The starting design was a 113-residue nanobody (VHH) modelled against an NAD dependent epimerase/dehydratase family protein from Betaproteobacteria.

Target: MRVTLLRIPGIYATDRPGGAPRERVVRGTPVLAAHEDVYTNHIHADDLARCCIAALHRGRPQRVVHASDDTEMKMGDYFDLVADLAGLPRPPRITRAAAGEAISPVGLSFMSESRRLLNRRLHEELRVVLRYPTVREGLIGG

Starting design: QVQLQESGGGLVQPGGSLRLSCAASGTISKLKYAGWYRQAPGKERELVASILGRGETYYAESVEGRFTISRDNVKNTLYLQMNSLKPEDTAMYYCRDNIELSWGQGTQVTVSS

Here is the predicted structure of the unmutated complex.
């Protein structure tokens, strides 16, 4: 039996309640100021399913694959895009110092590191062709 | 480039109904992310309702329960069904394609007793 580990970032989908991050935008939950903001990683739920299937057939033993799309966005830019598409106000920007009272502890944990996951193995080893390579395409197309 | 044409506005008594239409033409946009906005005299333009990619909707609090946004993908048309109209709903109503960032010319809705 093969064991391939998928490292899964923020999953999004547009075809179900809670699947797109518009609830945070509707609530007006702030994001960090641009100079303190962090990169986040994403994958559309349909493409994640494709990664899971591909890993069963083409996954290498004891291999970690980042199941992350090609998006290169900071968190605030991502939520600005969601707001713009929905016709809603962009989230307000606050300093990291102010964030402890405005953002839940779980939300703060997603802001604690700025990292871009490299998805080379998704493309080269799993040979997945992403249906939605970036969050803009996934939000518009999905 | 998307061109948008609103229709269906008019004069109606309080409690009445109107259905606005917004026909899109030009580019390949299907109004996947689109909305209705309104502007009363002397006020800023405000979102009334929006529709997202697979049909999920959002409404301004002032119209929720009374207005319904919908989309006909075959006709490439966005609708706003407005029920239980109030004088406060009097405004110029605009359609917007939120992907192409295009506006229509507007259609006037007047609710008066």
């Amino acid at each position: 039996m093969r064991v391939t580990l998928l490292r899964i970032p923020g999953i999004y989908a547009t075809d179900r309640p809670g699947g797109a991050p518009r609830e945070r935008v509707v609530r007006g939950t702030p994001v960090l100021a641009a100079h303190e903001d962090v990169y986040t990683n994403h994958i559309h739920a349909d493409d994640l399913a494709r990664c899971c299937i591909a890993a069963l057939h083409r996954g290498r033993p004891q291999r970690v694959v980042h199941a992350s799309d090609d998006t290169e966005m900071k968190m605030g830019d991502y939520f600005d895009l969601v707001a713009d598409l929905a016709g809603l106000p962009r989230p307000p920007r606050i300093t990291r110092a102010a964030a402890g009272e405005a953002i839940s502890p779980v939300g703060l944990s997603f802001m604690s590191e700025s990292r871009r996951l490299l998805n080379r193995r998704l493309h080269e080893e799993l040979r997945v062709v992403l249906r939605y390579p970036t969050v803009r395409e996934g939000l518009i197309g999905g | 480039q998307v061109q948008l044409q609103e229709s269906g506005g008019g004069l109606v008594q309080p409690g009445g109904s109107l259905r606005l239409s917004c026909a899109a033409s030009g580019t390949i946009s299907k109004l996947k992310y689109a909305g209705w906005y309104r502007q009363a005299p002397g006020k800023e333009r405000e979102l009334v309702a929006s529709i997202l990619g697979r049909g999920e909707t959002y409404y301004a609090e002032s119209v929720e329960g009374r207005f319904t946004i919908s989309r006909d993908n075959v006709k490439n048309t966005l609708y706003l069904q407005m029920n239980s109209l109030k004088p406060e709903d009097t405004a110029m109503y605009y359609c917007r394609d939120n992907i192409e960032l295009s506006w229509g010319q507007g259609t006037q809705v007047t609710v008066s007793s």

Residues are numbered sequentially along each chain, without an antibody numbering scheme. From CDR1, K32 lay against the target's I140, and Y33 against L85 and L139. In CDR2, S50 and L52 met A86, L52 and E56 met R22, R54 reached D15 and G142, and Y58 rested on V26. From CDR3, N98 and I99 touched L85 and I140, respectively. All structures and effects described here were computed, and none was confirmed by experiment.

The first mutant, N98->R, replaced a CDR3 asparagine that lay against the target's L85. The predicted complex was far looser than with the starting design. No reliable pose emerged, perhaps because a long, charged side chain could not fit beside that leucine.

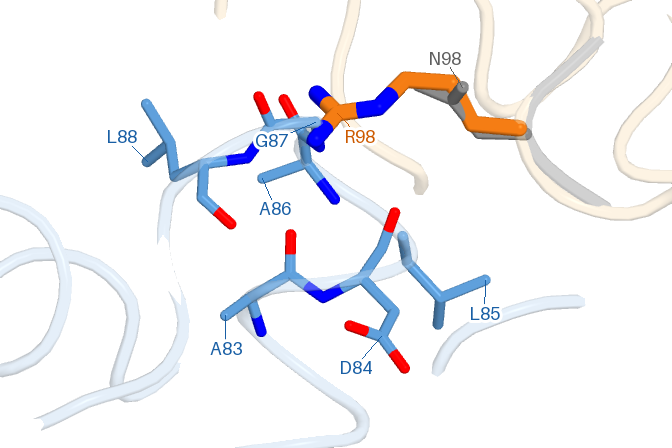
N98->R laid onto the earlier pose near target residues D84 to L88, with the old side chain gray, the new one orange and the target's residues blue. Here and below, any dashes link polar atoms that lie close in one sampled model; a bond that most other predictions lack is treated as absent in the text.

R54->K changed a CDR2 arginine that touched the target's D15 and hydrogen-bonded to the G142 backbone. Once it was made, the modelled interaction was strengthened. The lysine lay against T14, while the binder's Y58 gained contact with A86 and Y33 stopped packing against L139. The slimmer side chain may have let the loop settle better while keeping its charge. K54 was carried forward.

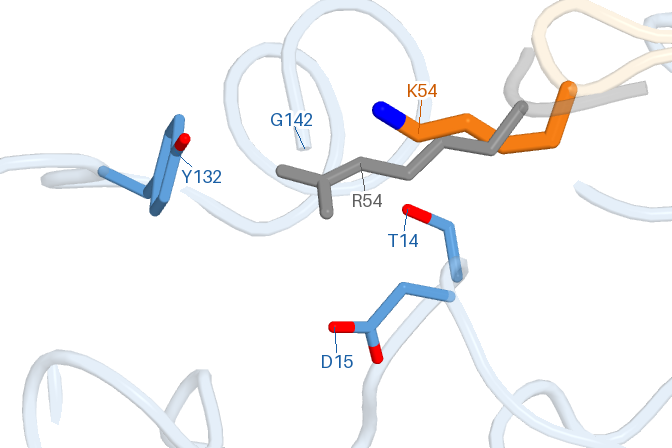
R54->K with target residues T14, D15, Y132 and G142.

E56->I removed the CDR2 glutamate that formed a salt bridge with the target's R22. This mutant was expected to bind less tightly than the best design so far. Isoleucine still touched R22 but could not pair with its charge, a likely cost in this pose. The binder's Y58 also lost contact with A86.

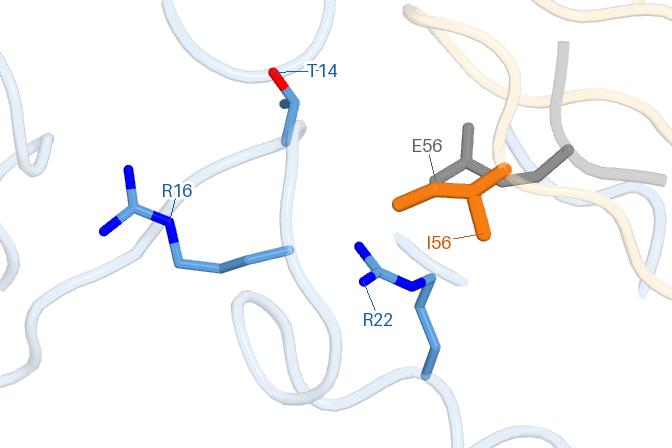
E56->I with target residues T14, R16 and R22.

Y58->F took the hydroxyl off a CDR2 tyrosine that lay across the target's R22, V26, A86 and L88. In the prediction, the mutant seemed to bind less strongly than the best design so far. Phenylalanine kept the other contacts but missed L88, and the backbone hydrogen bond from the binder's I99 to R136 disappeared. Tyrosine's extra reach may have mattered here.

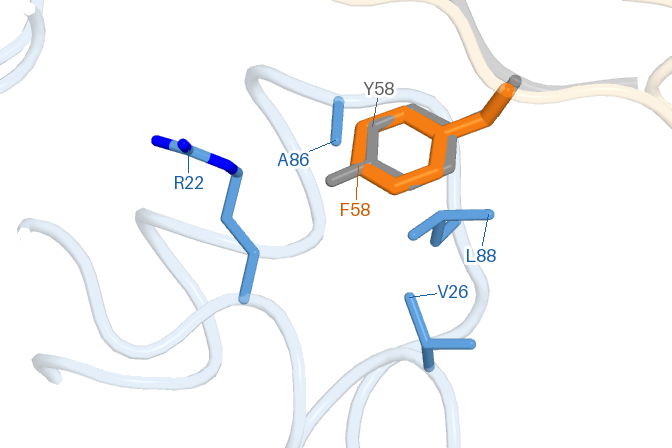
Y58->F with target residues R22, V26, A86 and L88.

I99->R altered a CDR3 isoleucine that rested on the target's I140 and hydrogen-bonded to R136 through its own backbone. Per the model, the mutation probably impaired recognition severely. The binder could not be placed with confidence. A long, positive side chain plausibly suited neither the nonpolar I140 nor the like-charged R136.

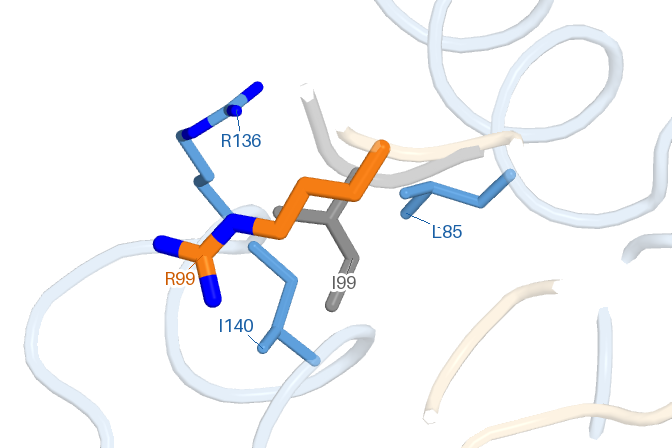
I99->R with target residues L85, R136 and I140.

N98->M put methionine in place of the asparagine touching the target's L85. The computed outcome was a greatly destabilized complex. The binder adopted a different pose, in which M98 only grazed the target's I53. Since arginine had also fared badly, the position seemed to have little room for a long side chain, charged or not.

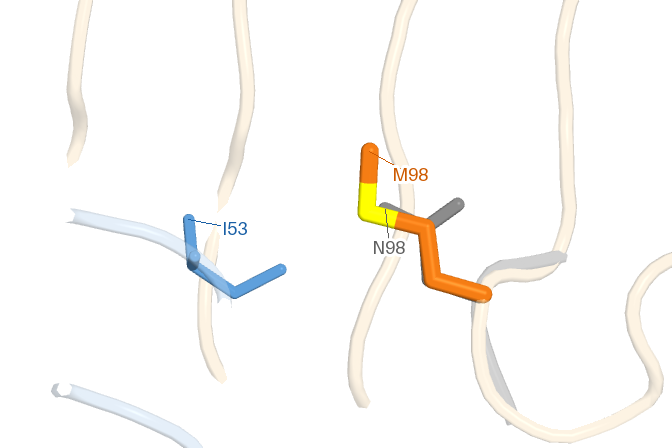
N98->M near the target's I53, with the old binder laid onto the new pose.

Y58->N exchanged the tyrosine spanning the target's R22, V26, A86 and L88 for a small amide. The complex was predicted to be looser than with the best design so far. Asparagine touched only L88 and was probably too short and polar to cover the rest of the patch.

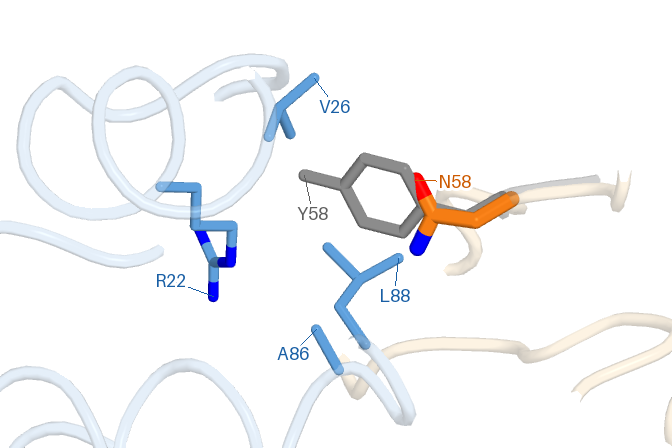
Y58->N with target residues R22, V26, A86 and L88.

S50->I and Y58->W were made together in CDR2. The serine had hydrogen-bonded to the backbone of the target's A86, and the tyrosine had covered R22, V26, A86 and L88. With both in place, the modelled interaction was badly undermined, and no dependable pose was found. Isoleucine lacks serine's hydroxyl and both replacements added bulk near A86, but neither mutation could be blamed individually.

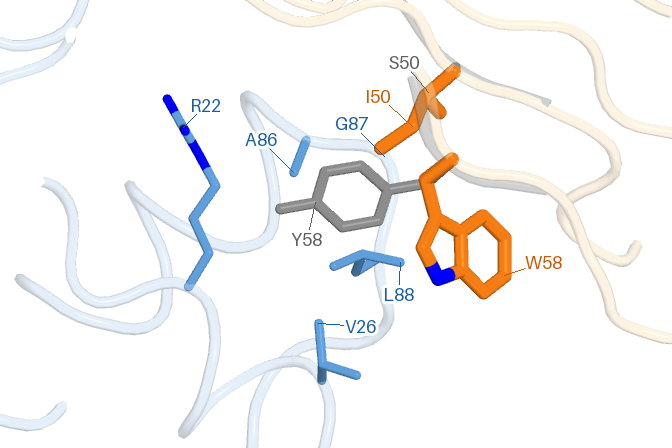
S50->I and Y58->W laid onto the earlier pose, with target residues R22, V26, A86 and L88.

Y33->L replaced the CDR1 tyrosine that contacted the target's L85 and I140 and hydrogen-bonded to the L139 backbone. The mutant was expected to bind far less tightly than the best design so far. It had no convincing pose. Leucine may have given up the hydrogen bond while still occupying too much space for the binder to settle another way.

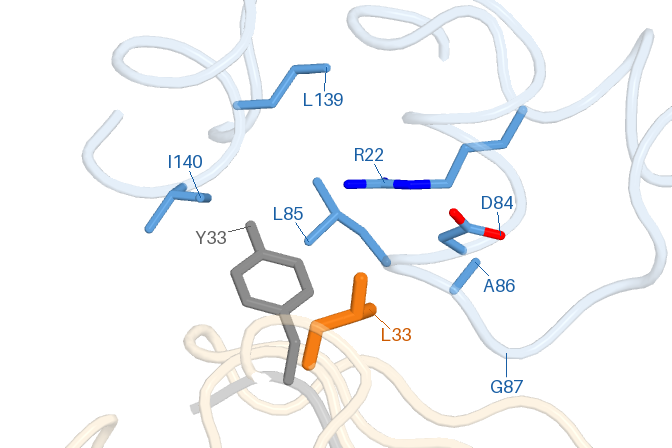
Y33->L laid onto the earlier pose, with target residues L85, L139 and I140.

I99->W enlarged the residue that touched the target's I140 and made the backbone hydrogen bond to R136. Predicted binding appeared much weaker than for the best design so far. Tryptophan reached L85, R136 and I140, but that hydrogen bond was gone and the binder's Y58 left R22. The large ring may have disturbed the fit, outweighing its wider contact.

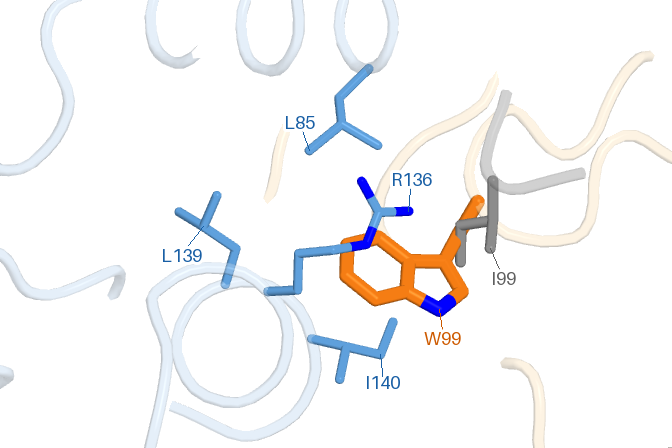
I99->W with target residues L85, R136, L139 and I140.

Y33->A cut the tyrosine that met the target's L85, I140 and L139 backbone down to a methyl group. According to the model, this probably enhanced recognition. Alanine touched only L85, and the pose shifted. The binder's L52 left R22 and A86 and gained T14, framework residue L47 reached L88, and K32 traded a hydrogen bond to the I140 backbone for packing against that residue. Alanine was apparently small enough to allow a rearrangement that leucine had not. A33 joined K54 in the best design so far.

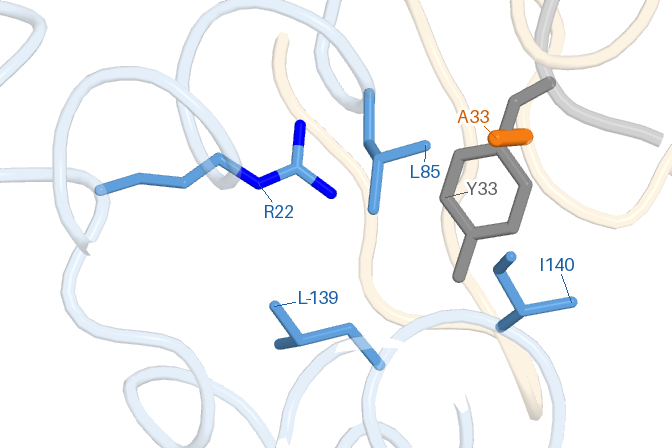
Y33->A with target residues R22, L85, L139 and I140.

G53->S added a side chain to a CDR2 glycine that only brushed the target's T14, L139 and I140. The predicted result was strong destabilization of the complex. Serine hydrogen-bonded to the I140 backbone, but the binder's L52 lost T14 and L139, and L47 lost L88. Even a small side chain seemed enough to displace the loop.

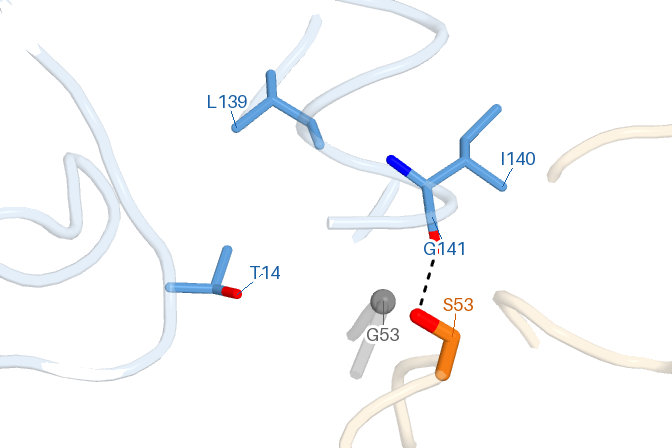
G53->S with target residues T14, L139, I140 and G141.

L52->F and E56->I were combined in CDR2. In the shifted pose, the leucine touched the target's T14, L85 and L139, while the glutamate packed against and hydrogen-bonded to T14 and A20 and kept its salt bridge with R22. The modelled complex was tighter than with the best design so far. Phenylalanine retained leucine's partners and added A20 and A86, and isoleucine lay against T14 and A20. The binder's S50 gained packing on A86, though K54 lost a salt bridge to the target's D46. Broader nonpolar coverage may have outweighed the lost polar contacts. E56->I alone had been unfavorable, but in the earlier pose, so the credit could not be divided. Both mutations were kept.

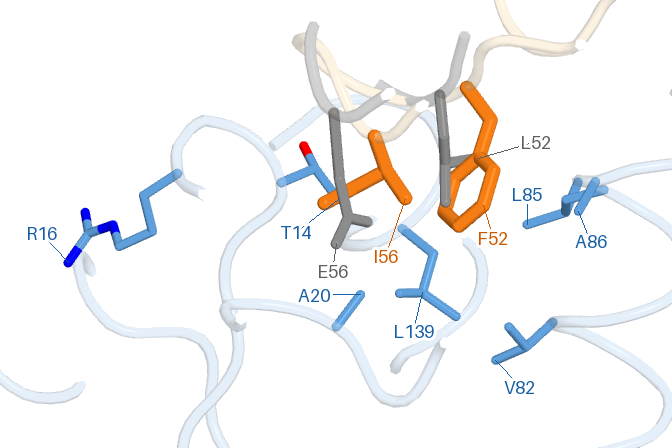
L52->F and E56->I with target residues T14, A20, L85, A86 and L139.

Y58->M replaced the tyrosine, which by then touched just the target's V26 and L88. Once this mutation was made, the predicted interaction stayed about as strong as in the best design so far. Methionine kept L88 but not V26, and the binder's N98 stopped packing against L85. The ring may have mattered less now that it covered a smaller patch. Y58 was retained.

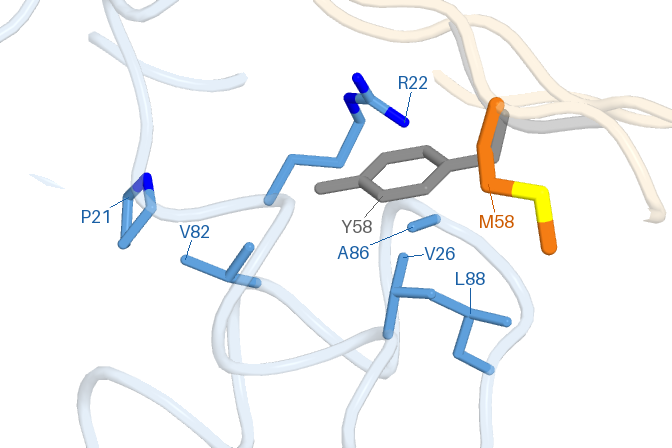
Y58->M with target residues R22, V26, A86 and L88.

F52->A and G53->E changed neighbors in CDR2. The phenylalanine had covered the target's T14, A20, L85, A86 and L139, and the glycine had made a backbone-to-backbone hydrogen bond with L139. This mutant was expected to bind much less tightly than the best design so far, and its placement was uncertain. Either removing the ring or adding a charged side chain where even serine had fared poorly could have been responsible.

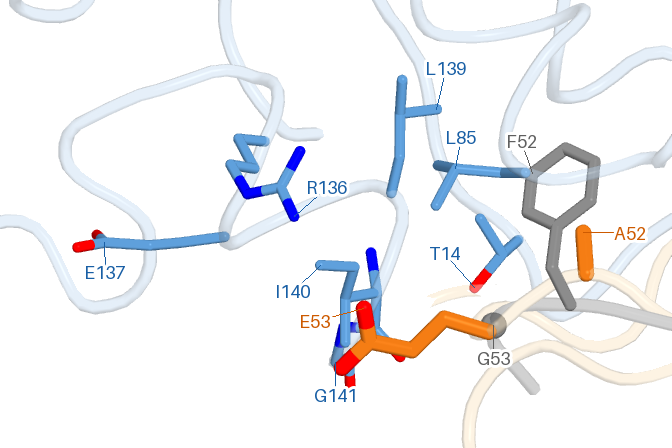
F52->A and G53->E laid onto the earlier pose, with target residues T14, L85, L139 and I140.

A33->V added a branch to the alanine resting on the target's L85. In the model, the mutant seemed to bind less strongly than the best design so far. Valine touched both L85 and I140, but the binder's K32 lost I140, F52 lost T14, and N98 no longer packed against L85. The added bulk probably held these neighbors away from the target.

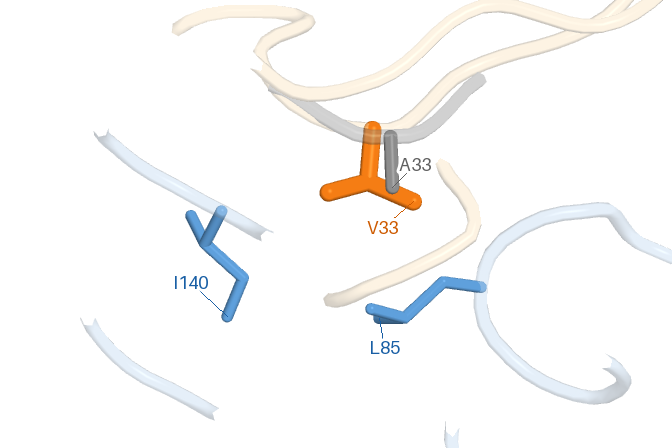
A33->V with target residues L85 and I140.

The best design overall carried Y33->A, L52->F, R54->K and E56->I. Its interface was modelled with confidence, and its predicted binding was far better than that of the starting design.

Final design: QVQLQESGGGLVQPGGSLRLSCAASGTISKLKAAGWYRQAPGKERELVASIFGKGITYYAESVEGRFTISRDNVKNTLYLQMNSLKPEDTAMYYCRDNIELSWGQGTQVTVSS

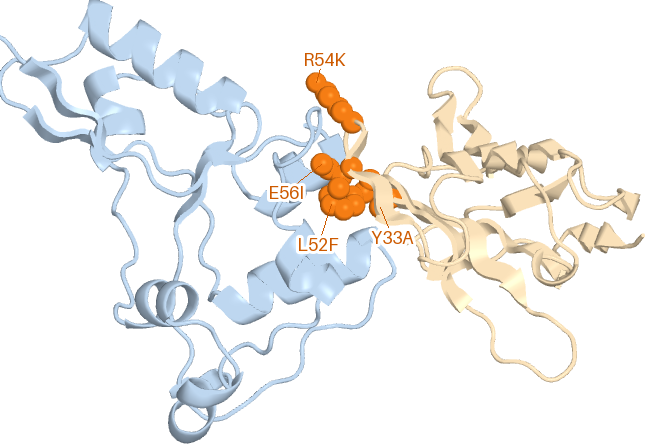
The whole final complex, with the target pale blue, the binder pale orange and the side chains that differ from the start as orange spheres.

The predictions favored a binder that covered the target's nonpolar L85, A86, L88, L139 and I140 and brought CDR2 close enough for backbone hydrogen bonds. F52 made the broadest contact, extending to T14 and A20 alongside the nonpolar I56, although these two were favored only as a pair. The binder's S50 hydrogen-bonded to the A86 backbone, while the backbones of G53, K54, G55 and T57 bonded to L139, T14 and R22. L47 and Y58 covered L88, and K32 and I99 lay against I140.

The preferred side chains were mostly modest in size: alanine at binder position 33, glycine at 53, lysine over arginine at 54, asparagine at 98 and isoleucine at 99. Position 58 favored tyrosine, with methionine comparable in the final arrangement. The predictions argued against anything larger than alanine at 33, a side chain at 53, long residues at 98, bulky or positive ones at 99, and enlarging 50 and 58 together. A new contact at the mutated residue was a poor guide when it came at the expense of its neighbors' fit.